Client: The target is a PqqD family protein from Nocardioides: MTALARRTSVLHVGDAARVVLLDLDDAAHPPRILTGPAAEIWAAVDGRRSLADVTQEVAEAFGAPVDEVADDVSAFVATLLREGLLQEVA

My starting nanobody, numbered sequentially along the chain, is: QVQLVESGGGLVQPGRSLRLSCAASGYPLSVYLTAWYRQAPGKQRELVASIAFGGRTNYADSVKGRFTISRDNGKNTVYLQMNSLKPEDTAVYYCNVDDGQYWGQGTQVTVSS

The two are predicted to dock like this:
């Protein structure tokens, strides 16, 4: 089971409603603003939760069945991994 | 930056079908409200269909049962399947993301004999 973590080079300010991200390893990139479900997903990543656990947390936050949001959460997490804002940890 | 590219419009006879596509770059559509709006000449722009995080959909009464909105997260694309087209569906159709924040340039749909 692979856990998800925020990369330590990424500063973040905000909460589950709105968070601003700045990747210190990519200072030329403008800050990212996450809102709504995007911010909730970011807030659920704590270095110990797997994708399945993150999905469960987000589903509960929105009062939705896990299976209804799983594909959407997975797609967003894949984007954050590809962009180097999250990482997988053992 | 977010860019939205609509495609799939055209001229069709009443009763036929079209499928519109809205391909997004810059933001993943899976976590944003995405909608199709349309505007006929001389009329106000109106909501046609929307799809939200979790896949929940909403439709204007005039298109319920005929149009289906869907999303393909792998292609970061939202579709509008338009069946049983009527002349009153003639309009420019716009893709919208994040509740009015981002708009495509539109694609013309003309339903006429």
């Amino acid at each position: 089971m692979t856990a998800l973590a925020r990369r330590t080079s990424v500063l973040h300010v905000g909460d589950a409603a709105r968070v601003v991200l700045l990747d210190l390893d990519d200072a030329a990139h403008p800050p990212r603003i996450l809102t709504g479900p995007a911010a909730e997903i970011w807030a659920a990543v704590d270095g110990r939760r797997s994708l399945a656990d993150v999905t469960q947390e987000v589903a509960e936050a929105f009062g939705a069945p896990v299976d209804e949001v799983a594909d959407d959460v997975s797609a967003f997490v894949a984007t954050l991994l590809r962009e180097g804002l999250l990482q997988e940890v053992a | 930056q977010v860019q939205l590219v609509e495609s799939g419009g055209g001229l069709v006879q009443p009763g036929r079908s079209l499928r519109l596509s809205c391909a997004a770059s810059g933001y993943p559509l899976s976590v944003y409200l995405t909608a199709w709006y349309r505007q006929a000449p001389g009329k106000q722009r109106e909501l046609v269909a929307s799809i939200a995080f979790g896949g929940r959909t909403n439709y204007a009464d005039s298109v319920k049962g005929r149009f289906t909105i869907s999303r393909d997260n792998g292609k970061n694309t939202v579709y509008l399947q338009m069946n049983s087209l009527k002349p009153e569906d003639t309009a420019v159709y716009y893709c919208n993301v994040d509740d009015g924040q981002y708009w495509g340039q539109g694609t013309q749909v003309t339903v006429s004999s």

What is the site like?

Consultant: It is largely helical. The target's P37, A38, I41, V58, F62, V69, V73 and F76 form a nonpolar surface beside the acidic E68, D71 and D72. The binder meets it with P28, S30 and V31 in CDR1 and F53 and G54 in CDR2, while framework residues R71 and N73 form a salt bridge and a hydrogen bond with target D72. Every structure and binding outcome here is computed, and none is measured.

Client: What does V31→F do to the binder?

Consultant: It ranks far lower. V31 nestles against target P37, A38 and F76, whereas the phenylalanine variant has no reliable placement. The ring probably needs more room than this spot offers.

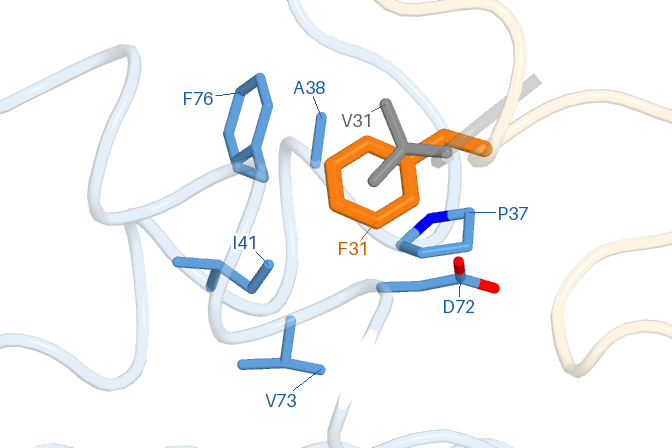
V31→F near target P37, A38 and F76, with the old side chain gray, the new one orange and target residues blue. These views use one predicted model apiece and draw its polar contacts as dashes; the text goes by what most predictions agree on, which may be fewer bonds.

Client: And F53→L/G55→R?

Consultant: The ranking is about level, so the parent sequence stays. F53 touches target P37, V58, F62, V69, D72 and V73, and leucine keeps only P37, F62 and V69. Meanwhile, arginine turns glycine's slight contact with target D72 into salt bridges with D71 and D72. The charge pairing may offset the lost packing.

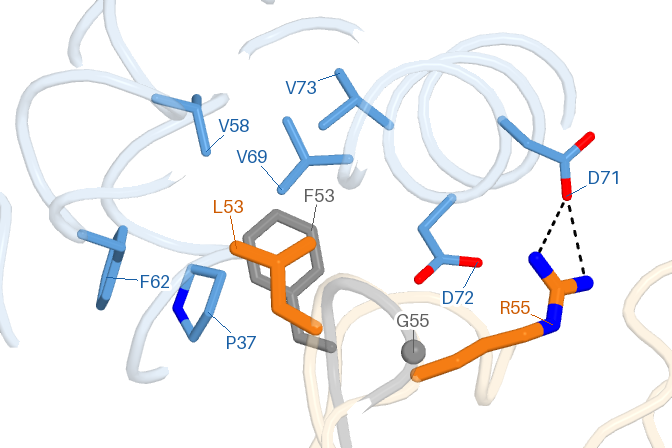
F53→L/G55→R with target P37, F62, V69, D71 and D72.

Client: How does V31→L/Q101→I fare?

Consultant: The predicted effect is strongly negative, and the binding mode becomes uncertain. Q101, in CDR3, has no stable target contact to lose, so I suspect the longer leucine crowds target P37, A38 and F76, though neither change is isolated.

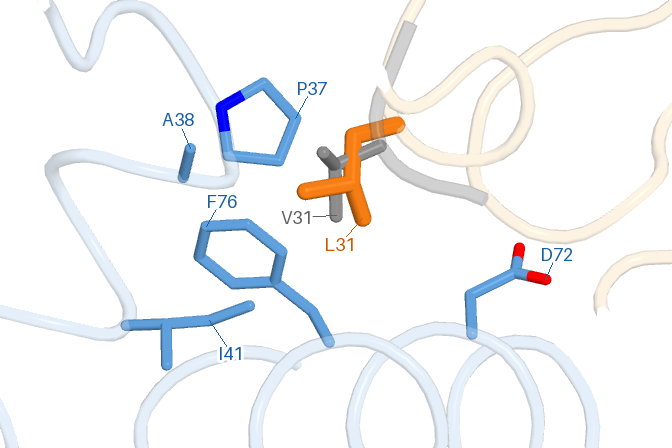
V31→L beside target P37, A38 and F76.

Client: What about F53→T/G55→L?

Consultant: That is a much poorer predicted binder, with no dependable pose. Threonine is probably too short to cover the patch under F53, and leucine at 55 offers no polar partner to the target's aspartates.

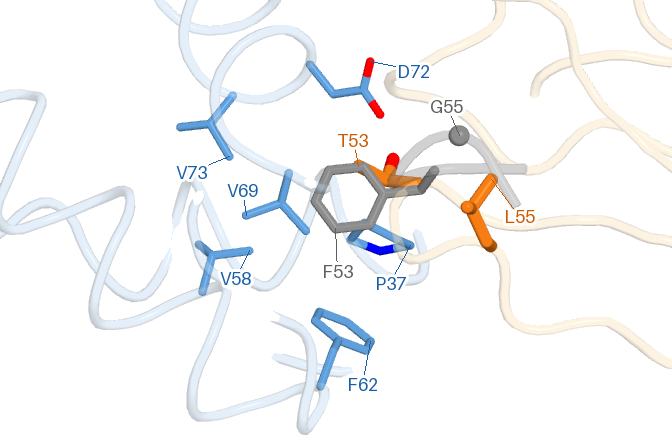
F53→T/G55→L with target V58, F62, V69 and D72.

Client: And F53→R alone?

Consultant: It ranks far lower and cannot be placed with confidence. Although target D72 is close, the rest of the phenylalanine's contacts are nonpolar, and burying a charge among them is likely to be costly.

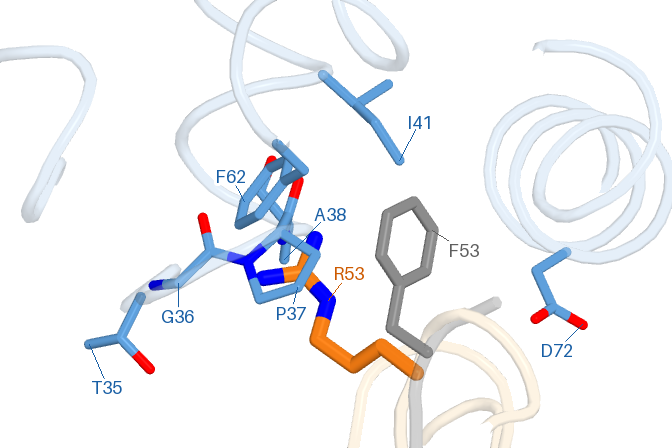
F53→R laid onto the parent's pose, near target P37, F62 and D72.

Client: What happens with S30→M/R56→K?

Consultant: This variant ranks higher and becomes the parent sequence. Serine touches target D72 and hydrogen-bonds to its backbone. Methionine gives up that bond but lies against D72, A75 and F76. At 56, arginine only grazes target A64 and E68, and lysine makes no lasting contact. The wider nonpolar contact at 30 is the likelier cause, but the two changes come together.

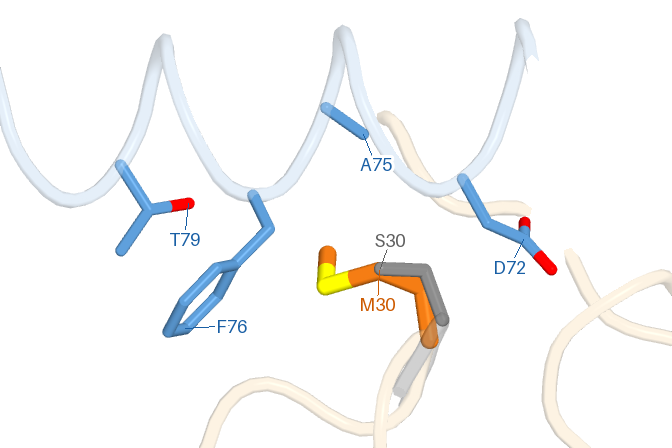
S30→M with target D72, A75 and F76.

Client: From there, Y32→S/G54→R?

Consultant: The predicted effect is large and negative, leaving no trustworthy pose. Binder Y32 only skims target I33, L34, T35 and A38, while the backbone of G54 hydrogen-bonds to target D72. A side chain at 54 might disturb that close approach, although losing the tyrosine could also matter.

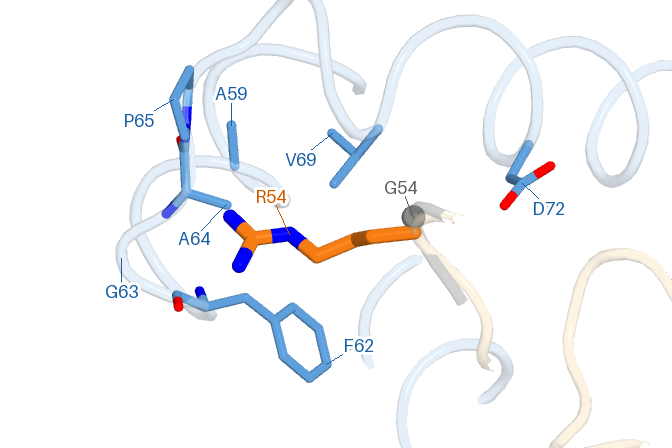
G54→R laid onto the parent's pose, near target F62, V69 and D72.

Client: What does V31→F do in this parent sequence?

Consultant: Again it ranks far lower. Valine here rests against target A38 and F76, and with phenylalanine the complex is poorly defined. The same result in two backgrounds suggests a real size limit.

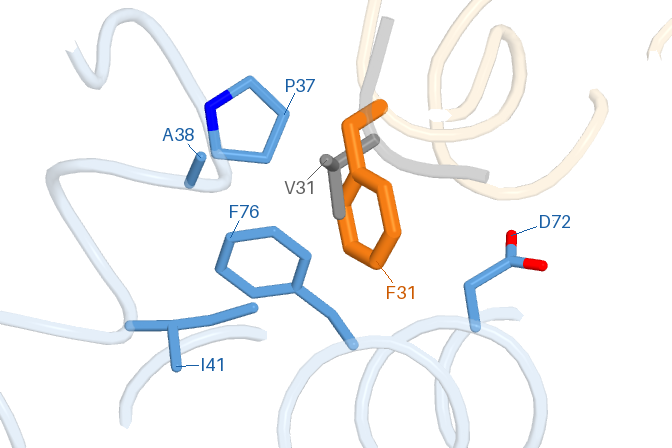
V31→F beside target A38, I41 and F76.

Client: How about G55→H?

Consultant: It is a better predicted binder, and we carry it forward. Where glycine hardly reaches target D72, histidine hydrogen-bonds to both D71 and D72, and binder N73 gains a hydrogen bond to D71. This single change suggests that the acidic edge rewards a hydrogen-bond donor at 55, consistent with the salt bridges arginine makes there.

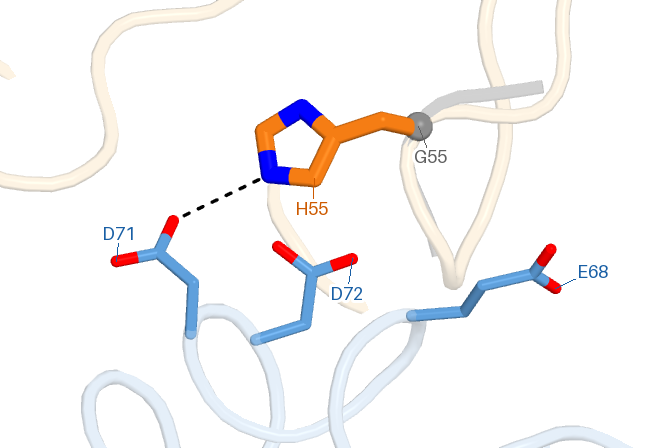
G55→H with target E68, D71 and D72.

Client: What comes of V31→W/Y32→W?

Consultant: The ranking falls sharply, and no convincing pose emerges. Tryptophan replaces both the compact valine against target P37, A38 and F76 and the lightly engaged tyrosine next door. Crowding at 31 would fit the phenylalanine results, though 32 may contribute.

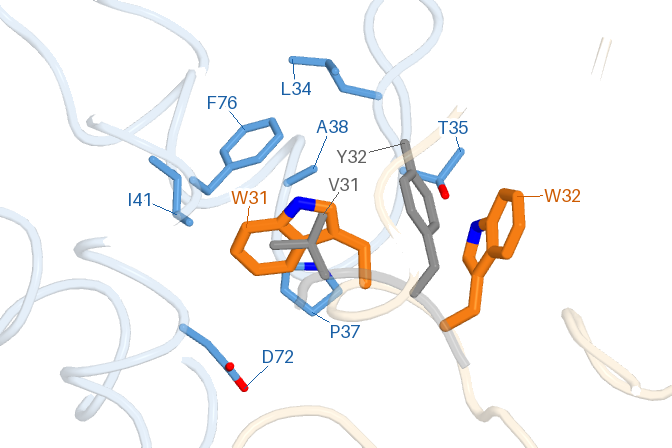
V31→W/Y32→W near target T35, P37, A38 and F76.

Client: And G54→W/K56→M?

Consultant: It is a far poorer predicted binder whose placement is unresolved. In the current parent sequence, K56 forms a salt bridge with target E68, which methionine cannot make. Tryptophan also adds bulk where the G54 backbone meets target D72. Either could hurt.

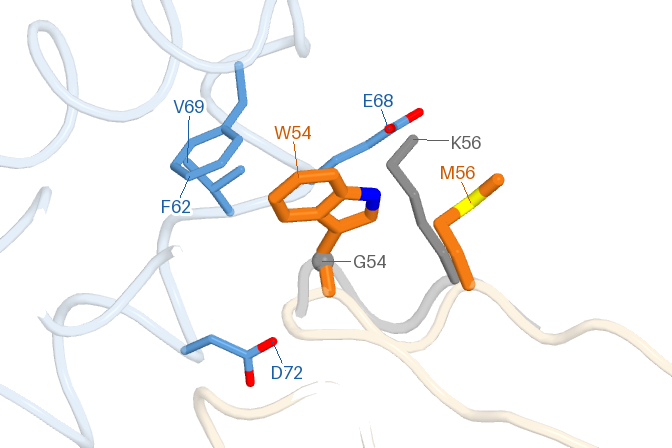
G54→W/K56→M with target F62, E68 and D72.

Client: What about Y32→H/K56→R?

Consultant: The predicted effect is positive, making this the parent sequence. Histidine loses the tyrosine's faint contacts and makes no steady ones of its own. The restored arginine trades lysine's salt bridge with target E68 for glancing contacts with F62, A64 and E68. These contacts don't explain the gain, and neither change can be credited alone.

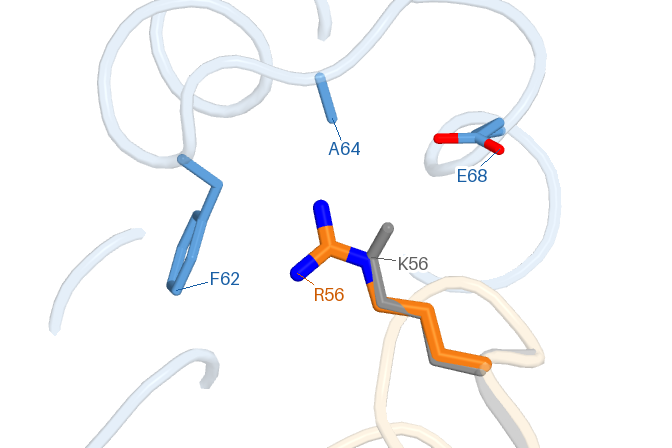
K56→R near target F62, A64 and E68.

Client: How does F53→Y compare?

Consultant: It ranks far lower, with no credible pose. Tyrosine adds only a hydroxyl, but the ring sits among target P37, V58, F62, V69 and V73, which probably leave that group neither room nor a good hydrogen-bond partner.

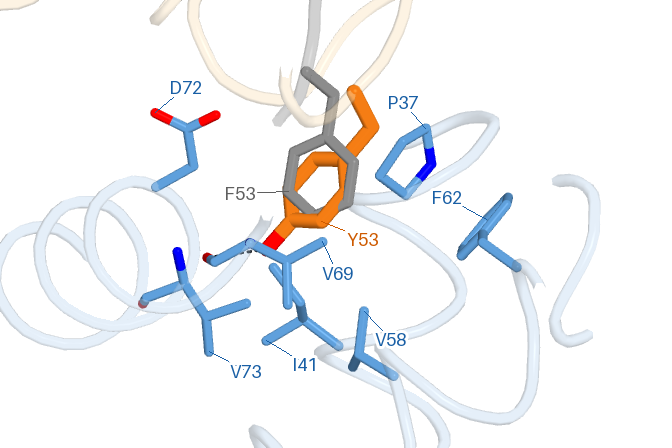
F53→Y among target P37, V58, F62, V69 and V73.

Client: And M30→Y/V31→Y?

Consultant: The predicted effect is strongly negative, and the docking is uncertain. Two rigid rings replace the flexible methionine along target D72, A75 and F76 and the valine against P37, A38 and F76. Excess bulk at 31 is again plausible, so this says little about tyrosine at 30 alone.

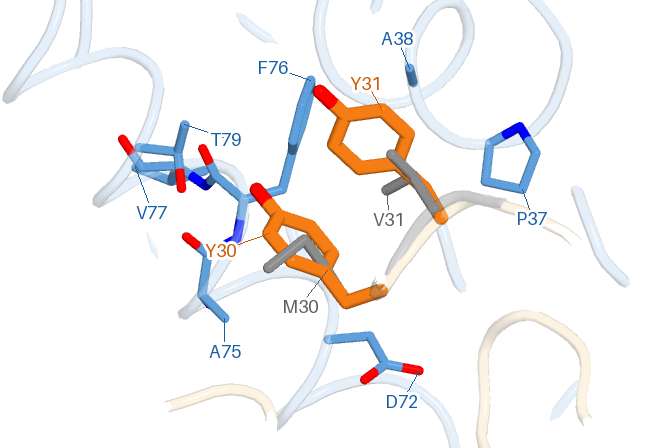
M30→Y/V31→Y laid onto the parent's pose, near target P37, A38, A75 and F76.

Client: What does F53→L/G54→K give?

Consultant: A much poorer predicted binder. Leucine again keeps only target P37, F62 and V69, and lysine merely brushes E68 in place of glycine's backbone bond to D72. The binder shifts: V31 gains contacts, including a backbone hydrogen bond with target A38, but P28 leaves target F76 and H55 loses target D71. Leucine is tolerated alongside G55→R, which casts suspicion on the lysine, although the backgrounds differ.

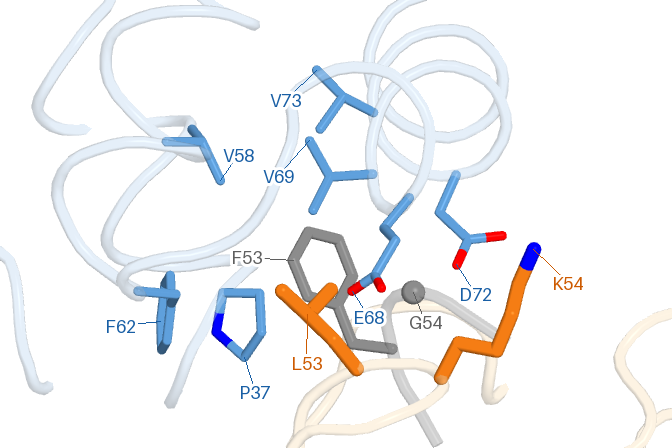
F53→L/G54→K with target P37, F62, E68, V69 and D72.

Client: And P28→Y/F53→Q?

Consultant: This one ranks far lower. Proline touches only target F76, whereas tyrosine hydrogen-bonds to the target's R32 and E83 and also contacts L34, F76, T79 and L80. But the binder moves, glutamine only grazes target P37 and D72, and H55 loses both hydrogen bonds. The new CDR1 contacts apparently cannot make up for the lost CDR2 ones.

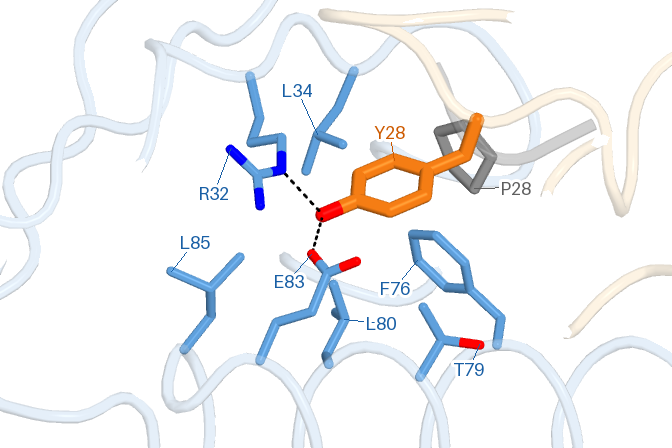
P28→Y with target R32, F76 and E83, the old binder laid onto the new pose.

Client: What about F53→T/G54→K?

Consultant: The predicted effect is heavily negative. Of the phenylalanine's contacts, threonine retains only target F62. Lysine forms a salt bridge with target E68, but the backbone bond to D72 is gone, and in the shifted pose H55 loses both aspartates and P28 leaves target F76. The salt bridge seems a poor exchange.

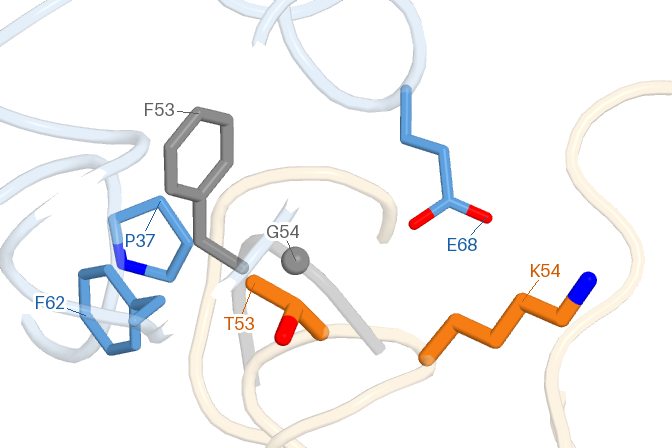
F53→T/G54→K with target P37, F62 and E68, the old binder laid onto the new pose.

Client: Which design comes out best overall?

Consultant: The one carrying S30→M/Y32→H/G55→H, with position 56 back to arginine. It ranks far higher than the start, and its predicted interface is confident: QVQLVESGGGLVQPGRSLRLSCAASGYPLMVHLTAWYRQAPGKQRELVASIAFGHRTNYADSVKGRFTISRDNGKNTVYLQMNSLKPEDTAVYYCNVDDGQYWGQGTQVTVSS

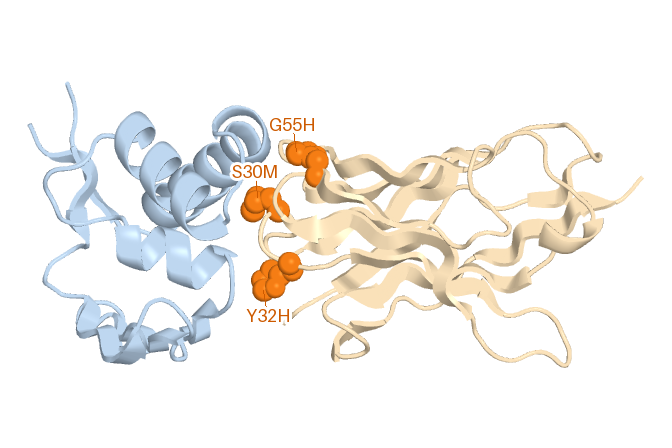
The whole final complex, with the target pale blue, the binder pale orange and side chains that differ from the start as orange spheres.

Client: So what does this target want from a binder?

Consultant: The predictions favor nonpolar side chains of the right size, bordered by polar partners for its aspartates. On the binder, that means phenylalanine at 53 for the patch around target V58, F62 and V69, and compact valine at 31 against target P37, A38 and F76. P28 and M30 cover more of F76, although methionine's benefit is not isolated.

At the acidic edge, they favor histidine at 55 for target D71 and D72, and glycine at 54 for its backbone bond to D72. Binder R71 and N73 complete this network but are never varied. H32 and R56 belong to the best design without a clear contact role.

The predictions disfavor larger side chains at 31 and polar or charged ones at 53, where even leucine only holds level when paired with G55→R. Every variant replacing G54 also ranks far lower, though always with a second change. New contacts elsewhere do not appear to repay disturbing this core.